Mutational analysis of an antibody Fv against a PCRF domain-containing protein

The starting design was an antibody Fv that had no reliably predicted position on its target, a PCRF domain-containing protein from Gammaproteobacteria. Every structure and outcome described here was computed rather than measured.

Target sequence: MKDSIKAKLQSLIERQEEVSALLSEAGIISYHNKFRDLSKEYSHLEPIVKSFKEYTQALEDKQDAYEMLNEKDAELVEMAKEELKFA

Starting design: VH: EVQLQQSGAELVKPGSSVKISCKTSGDISSVDIMNWVKQSHGKSLEWIGNILLRFGIVRYNQKFKGKATLTVDKSSSTAYIQLNSLTSEDSAVYYCARTVLSDDGEDHFNMKYWGQGTTLTVSS VL: DIVMTQSPASLSASVGDTVTITCRASEFIDEFLTWYQQKQGGSPQLLVYAASNLYDAVPSRFSGSGSGTQFSLKINRLQPEDFGTYYCQHTLIIPTAFGGGTKLEIK

Predicted starting complex, target first:
Amino acid sequence: MKDSIKAKLQSLIERQEEVSALLSEAGIISYHNKFRDLSKEYSHLEPIVKSFKEYTQALEDKQDAYEMLNEKDAELVEMAKEELKFA
Amino acid sequence: EVQLQQSGAELVKPGSSVKISCKTSGDISSVDIMNWVKQSHGKSLEWIGNILLRFGIVRYNQKFKGKATLTVDKSSSTAYIQLNSLTSEDSAVYYCARTVLSDDGEDHFNMKYWGQGTTLTVSS
Amino acid sequence: DIVMTQSPASLSASVGDTVTITCRASEFIDEFLTWYQQKQGGSPQLLVYAASNLYDAVPSRFSGSGSGTQFSLKINRLQPEDFGTYYCQHTLIIPTAFGGGTKLEIK
């Protein structure tokens, strides 16, 4: 896996963790619009991050990650799902 | 219209643990929250924490960290509170209460729907 | 943490009376104040949100007011079904907190 693509994947994992932390902040209950936007973002990130975590586990069993390296979110999720069919 | 059904009353010994369930009806969105509230006899209500029903993201009152654990089973639409290392001070009525936010934001994180309450008695 | 102080702790009144319950926050909470009613043997029920907005189907004889740190719930033409315990709650930050309650009893 290319280092630029590993960096991209890591940034999505970190963003999901950041969104989770923001949703847990003490002041979030007074900012309902921000809460909704963060919940929407979490919903978009969850399947992507889940697929990449499953792919990363399969990679430690030595498999090619290149077909999962599409830059678009929807394409990344579809490619991760296809890779899991063959892992 | 949302209905919340809690598990029945519990009589337990000090030092044990208990798990109280709260089954919710209705569709669950990404913004729906289940709160847990303690009401001791002769005392006001205390907020224990809440859980984002779709994702299991929890928030705790620091006073209850280590005492309470909040979980959700998405397949059964059931939220849980587990209370550990029980003492007589944990004897109370425990409520689940659901916050539902509308798209227009008029709900302001209010607890719109409440369960019937679960009485916990910790007796030596 | 923000502490909510409710007064009076109990109140006796007759049907037809007008009563006022007050709630003070230890810190500025803007309008993030909710009122609940709990009848004997029941669960709390939402009455007022954002200090002054009546929740669905709550009679107009209830009114909430205030902002900042000082809040009131007023009940006009008290009815038999209005007796019970009233709680305020701030919803500004976690942990959210309730007032100590005001028990409204029939005289």

Residues are numbered sequentially along each chain, and binder residues are labelled VH or VL. Each trial was built on and compared with the best design so far, called the reference.

Trial 1. VH Arg59→Asp/VL Phe32→Asn decreased predicted affinity. The mutations reversed a charge in CDR-H2 and replaced an aromatic ring in CDR-L1 with an amide. Neither design could be placed reliably on the target, so contacts offered no explanation.

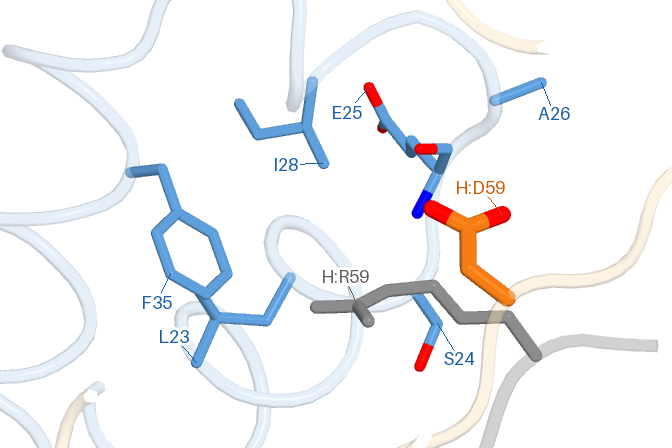
VH Arg59→Asp near target Leu23 and Ser24, with the old side chain gray, the new one orange and target residues blue. Dashes in these pictures mark polar contacts in a single prediction; the discussion ignores those that don't recur across predictions.

Trial 2. With VH Phe55→Leu/VH Ile57→Leu, predicted affinity fell. Both CDR-H2 side chains changed shape but stayed hydrophobic. The placement remained too uncertain to suggest a cause.

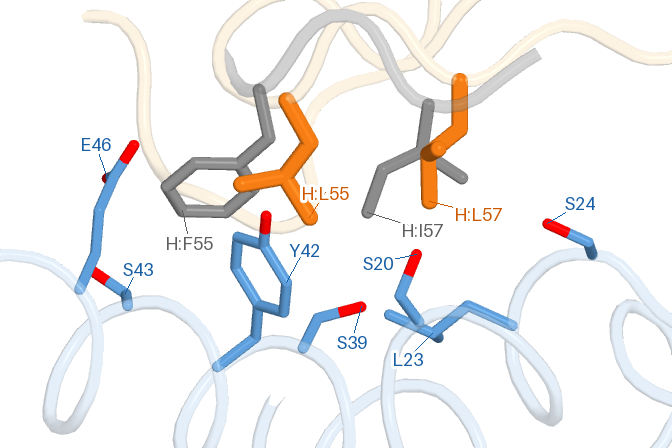
VH Phe55→Leu/VH Ile57→Leu near target Ser20, Tyr42, Ser43 and Glu46.

Trial 3. VH Ser30→Ile was predicted to be advantageous. The Fv now took up a defined position, with this CDR-H1 isoleucine against target Ser39 and Lys40. A larger nonpolar side chain probably covered that helical surface, including the hydrocarbon part of the lysine, better than serine could. This variant became the reference.

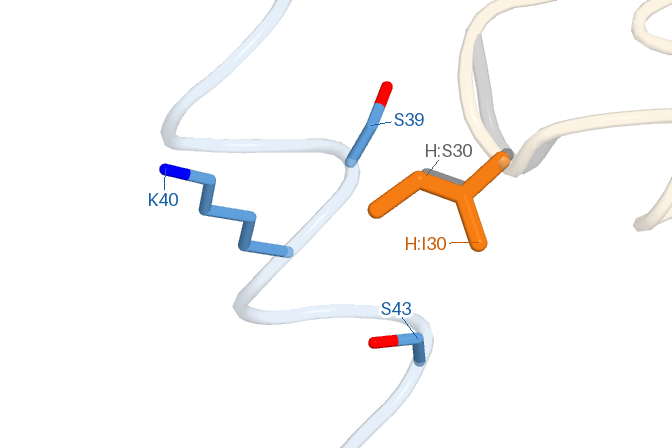
VH Ser30→Ile with target Ser39, Lys40 and Ser43.

Trial 4. VH Val31→Met/VH Phe55→Ala/VH Leu101→His was predicted to be severely damaging. In the reference, VH Val31 lay against target Phe35 and Arg36, VH Leu101 against Phe35, and VH Phe55 against Tyr42, Ser43 and Glu46. The variant had no reliable placement. Disturbed hydrophobic packing around the two target rings was a likely cause, although no single mutation could be blamed.

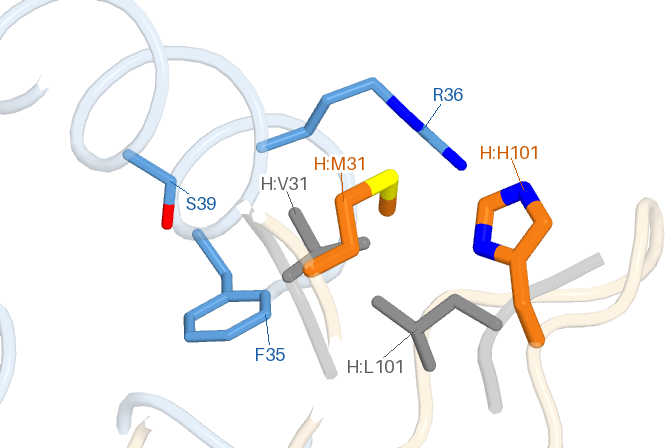
VH Val31→Met/VH Leu101→His, superimposed on the earlier pose, with target Phe35, Arg36 and Ser39.

Trial 5. VH Asp107→Ser was predicted to be tolerated, with essentially no change. This CDR-H3 position kept its packing and backbone hydrogen bond with target His32. Its salt bridge to target Arg36 became a hydrogen bond, apparently an adequate substitute here. The reference was retained.

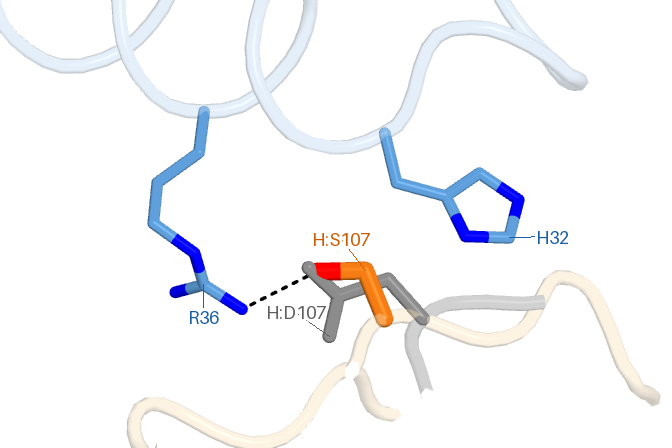
VH Asp107→Ser with target His32 and Arg36.

Trial 6. VH His108→Lys/VL Leu92→Tyr increased predicted affinity. VH His108 had rested on target His32, whereas the lysine found no stable partner. In CDR-L3, tyrosine packed against target Ser30, where leucine had made a backbone hydrogen bond. VH Leu52 also drew back from target Phe35. The broad tyrosine ring may have offset these losses, but the mutations were not tested separately. Both were carried forward.

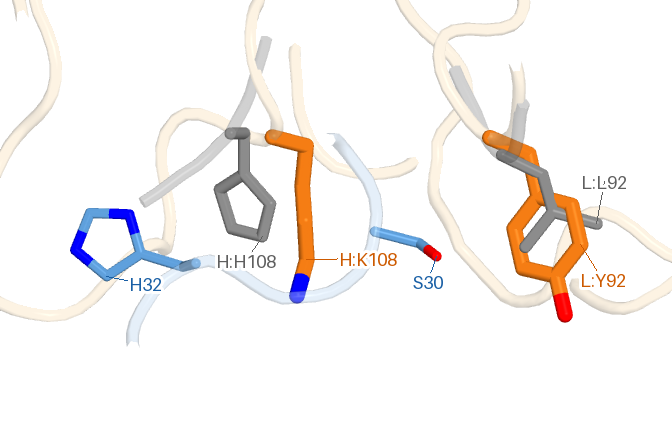
VL Leu92→Tyr/VH His108→Lys with target Ser30 and His32.

Trial 7. VH Arg59→Ala/VH Phe109→Ile/VL Phe32→Leu was predicted to destabilize the complex greatly. Alanine still touched target Ser24 but lacked the arginine's hydrogen bond to the Leu23 backbone. VH Ile109 lost the packing against target Ile29 and Phe35, and VL Leu32 only grazed Ser30. The Fv shifted, gaining a backbone hydrogen bond from VH Val58 to target Ser24 but losing CDR-L3 contacts and the salt bridge between VH Asp103 and target Arg36. The smaller side chains probably could not span the same gaps.

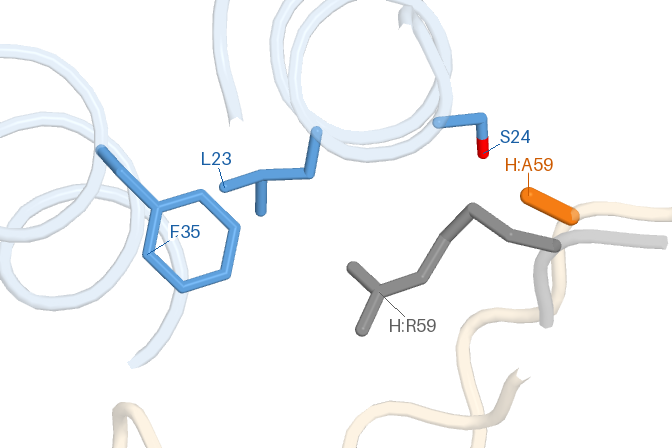
VH Arg59→Ala with target Leu23, Ser24 and Phe35.

Trial 8. After VL Ile94→Tyr, predicted affinity fell steeply. Packing against target Ala26 and Ile29 persisted, but the main-chain hydrogen bond moved from Ala26 to Gly27. VL Tyr92 and VL Ile93 exchanged target Ser30 and Ala26 for Ile29 and Ile28, and VH Phe109 left target Phe35. In this background, the bulky ring seemed to push CDR-L3 out of register.

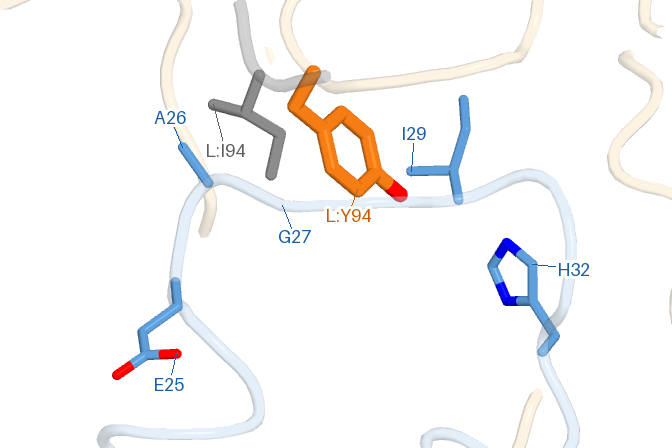
VL Ile94→Tyr with target Ala26, Gly27 and Ile29.

Trial 9. VH Asp107→Ser, repeated on the trial 6 reference, was predicted to be strongly damaging. Neither residue made lasting contact with the target, so contacts did not explain the result. The tolerance seen in trial 5 did not transfer to this background.

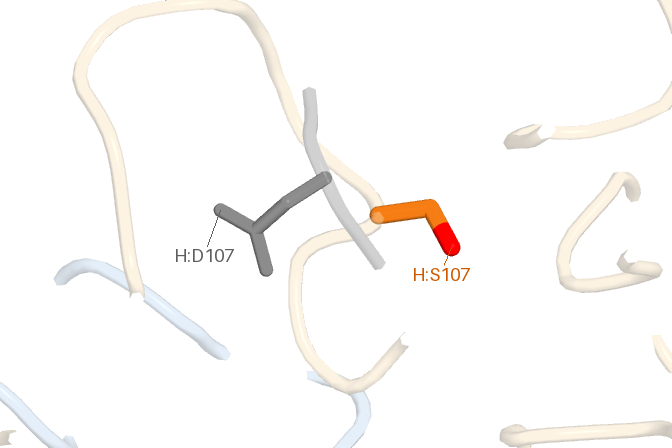
VH Asp107→Ser, with the old binder superimposed on the new pose and no target residue close enough to draw.

Trial 10. The VH Ile30→Phe/VL Thr91→Gly/VL Tyr92→Gly variant was expected to be a much weaker binder. Phenylalanine met target Ser39, Lys40 and Ser43, as isoleucine had. The tyrosine's packing against target Ser30 and the threonine's slight contact with Ile29 vanished, while VL Phe32 and VL Ile93 also lost their packing. Adjacent glycines may have loosened CDR-L3, although the phenylalanine could have contributed.

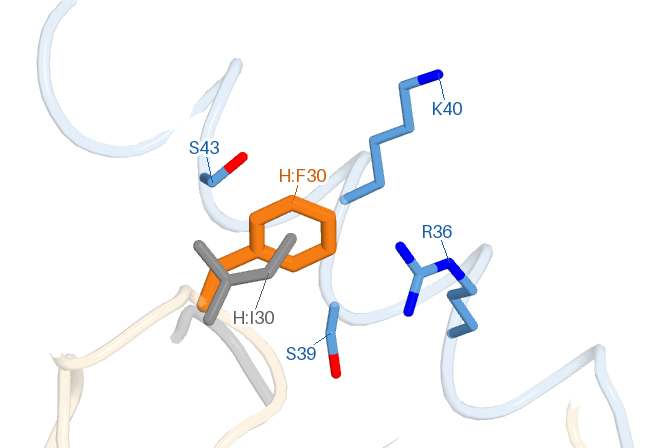
VH Ile30→Phe with target Arg36, Ser39, Lys40 and Ser43.

Trial 11. VH Asp104→Tyr sharply decreased predicted affinity. The aspartate had only brushed target His32, and tyrosine made no persistent contact. So small a difference did not account for the outcome, which may have reflected the charge or shape of CDR-H3.

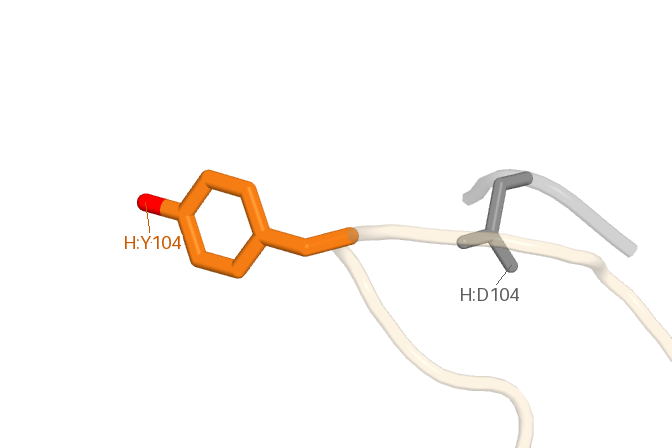
VH Asp104→Tyr, with the old binder superimposed on the new pose and no target residue within drawing range.

Trial 12. VH Ile30→Leu/VH Phe55→Ile was predicted to be highly damaging. Leucine kept the same target partners. VH Ile55 retained target Tyr42 and Ser43 and traded Glu46 for Ser39, while VH Leu52 regained Phe35. With contacts so similar, losing the aromatic ring or the β-branched shape at VH position 30 may have worsened the fit.

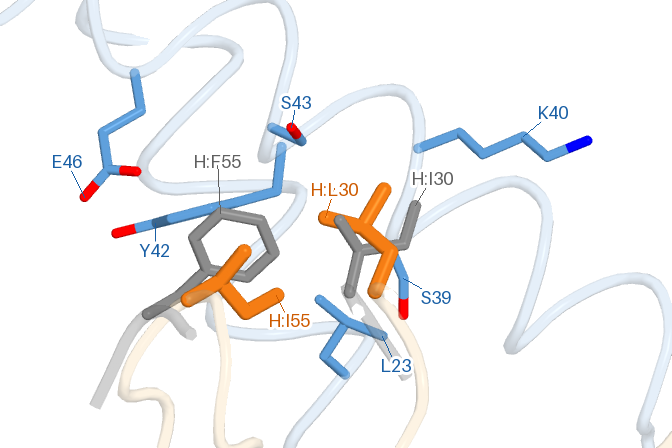
VH Phe55→Ile/VH Ile30→Leu with target Ser39, Lys40, Tyr42, Ser43 and Glu46.

Trial 13. VH Leu52→Ile/VL Ile93→Glu/VL Ile94→Tyr left predicted affinity about level. VH Ile52 packed against target Leu23 and Phe35, which leucine had only skimmed, and VL Glu93 stayed against Ala26. Unlike in trial 8, VL Tyr94 preserved the main-chain bond to target Ala26 and also reached Ile28, although VL Tyr92 lost Ser30. The accompanying mutations apparently offset the cost of the new tyrosine. The reference was unchanged.

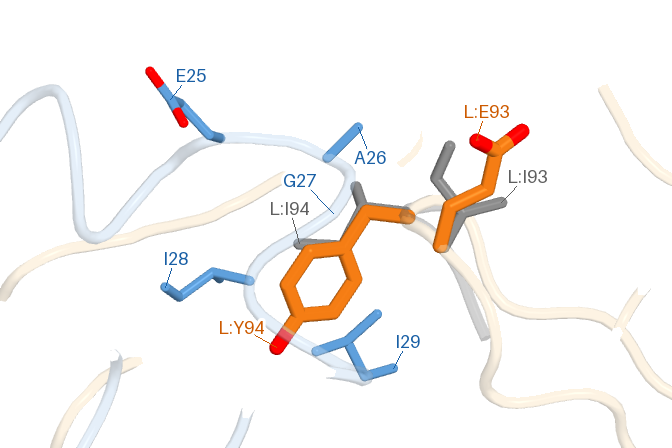
VL Ile94→Tyr/VL Ile93→Glu with target Glu25 through Ile29.

Trial 14. VL Thr91→Leu was predicted to destabilize the complex severely. Threonine had made marginal contact with target Ile29, and with leucine the Fv could no longer be placed reliably. This part of CDR-L3 may have lacked room for a larger side chain.

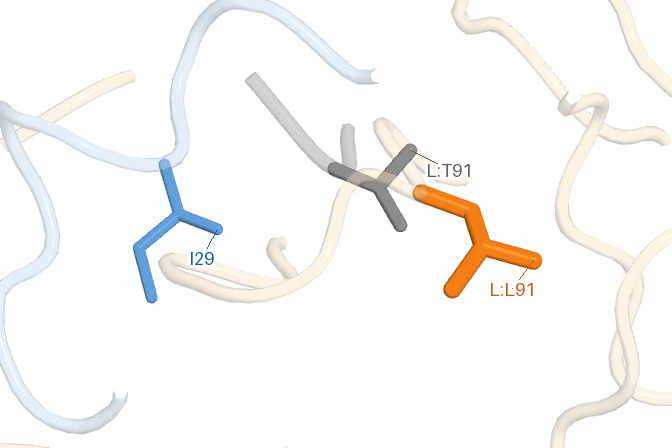
VL Thr91→Leu with target Ile29.

Trial 15. With VH Ile30→Ser/VH Lys108→His/VL Tyr92→Lys, predicted affinity fell far below that of the reference. Packing against target Ser39, Lys40 and Ser43 shrank to a faint contact with Ser39. VL Lys92 replaced the tyrosine's packing with a backbone hydrogen bond to target Ser30, and neither residue at VH position 108 engaged the target steadily. The result agreed with trial 3 on the value of VH Ile30, without isolating it.

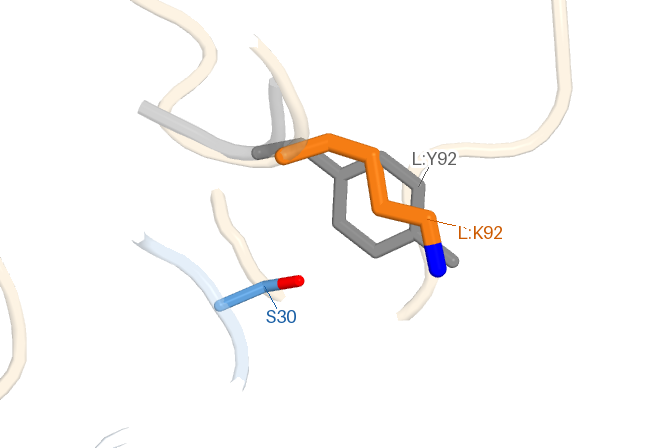
VL Tyr92→Lys with target Ser30.

Trial 16. VH Val58→Thr/VL Ile93→Glu/VL Ile94→Tyr was expected to give a far weaker binder. Threonine, like valine, scarcely reached target Ser24, and the two VL residues made the same contacts as in trial 13. VH Leu52 gained packing against target Phe35, but VH Phe109 lost it, and VL Tyr92 left Ser30. The contrast with trial 13 implied that VH Ile52 had helped, that VH Thr58 did harm, or both.

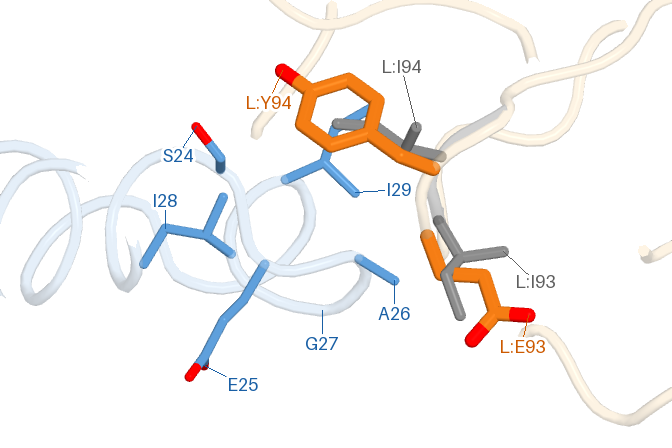
VL Ile94→Tyr/VL Ile93→Glu with target Ser24 through Ile29.

Trial 17. With VH Leu52→Ile/VL Ile93→Leu/VL Ile94→Tyr, predicted affinity rose. VH Ile52 again met target Leu23 and Phe35, and VL Tyr94 added Ile28 while keeping its bond to Ala26. As in trial 13, VL Thr91 closed onto target Ile29 and VH Phe55 traded Glu46 for Ser39, but here VL Tyr92 held Ser30. Only VL position 93 distinguished the two variants, suggesting that leucine suited the nonpolar target Ala26 better than charged glutamate did. All three mutations were kept.

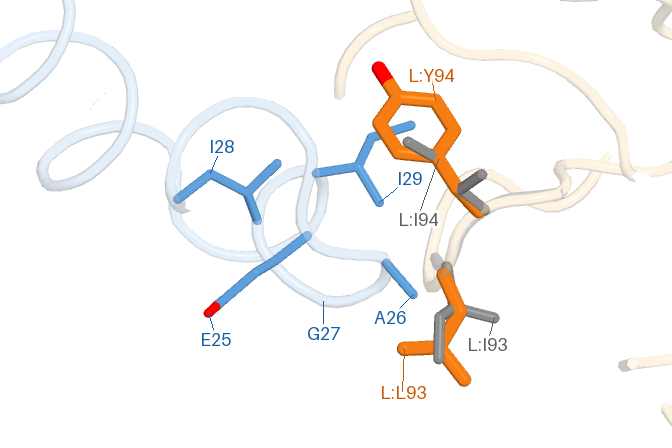
VL Ile94→Tyr/VL Ile93→Leu with target Glu25 through Ile29.

The trial 17 variant was the best overall, carrying VH Ser30→Ile/VH Leu52→Ile/VH His108→Lys/VL Leu92→Tyr/VL Ile93→Leu/VL Ile94→Tyr. It was expected to be a much stronger binder than the starting design, and its interface was predicted with moderate confidence.

Final design: VH: EVQLQQSGAELVKPGSSVKISCKTSGDISIVDIMNWVKQSHGKSLEWIGNIILRFGIVRYNQKFKGKATLTVDKSSSTAYIQLNSLTSEDSAVYYCARTVLSDDGEDKFNMKYWGQGTTLTVSS VL: DIVMTQSPASLSASVGDTVTITCRASEFIDEFLTWYQQKQGGSPQLLVYAASNLYDAVPSRFSGSGSGTQFSLKINRLQPEDFGTYYCQHTYLYPTAFGGGTKLEIK

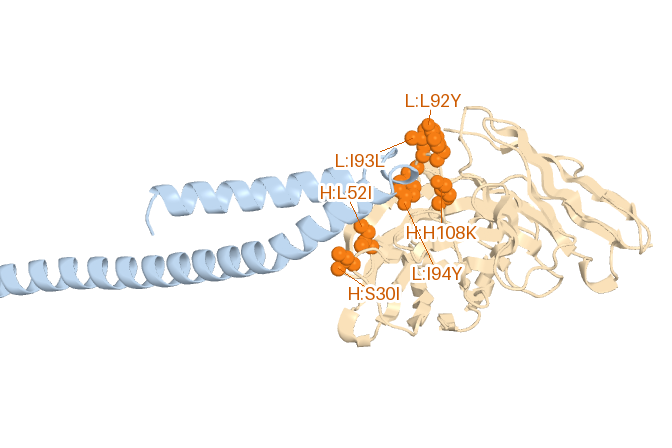
The final complex, with the target pale blue, the binder pale orange and side chains that differ from the start as orange spheres.

Overall, the predictions favored closely fitted hydrophobic side chains along the target helix from His32 to Ser43. VH Ile30, the only mutation that helped when tried alone, covered target Ser39, Lys40 and Ser43. VH Val31, Ile33, Ile52, Leu101 and Phe109 surrounded target Phe35, while VH Phe55 and Ile57 met target Tyr42. Polar contacts complemented this packing: VH Arg59 bonded to the backbone of target Leu23 and Ser24, VH Ser102 made backbone hydrogen bonds with target His32 and Arg36, and acidic VH Asp103 paired with that arginine.

Against target Ala26 to Ser30, the favored VL arrangement had aromatic rings at positions 32 and 92, a compact threonine at 91 and an aliphatic residue at 93. Tyrosine at VL position 94 was acceptable only alongside VH Ile52 and a mutation at VL position 93, with its main-chain bond to target Ala26 intact. The predictions disfavored leucine at VL position 91, tyrosine at VH position 104, and combinations that removed interface rings or put glycines into CDR-L3. They also argued against assuming that a residue with little target contact, such as VH Asp107, was free to change.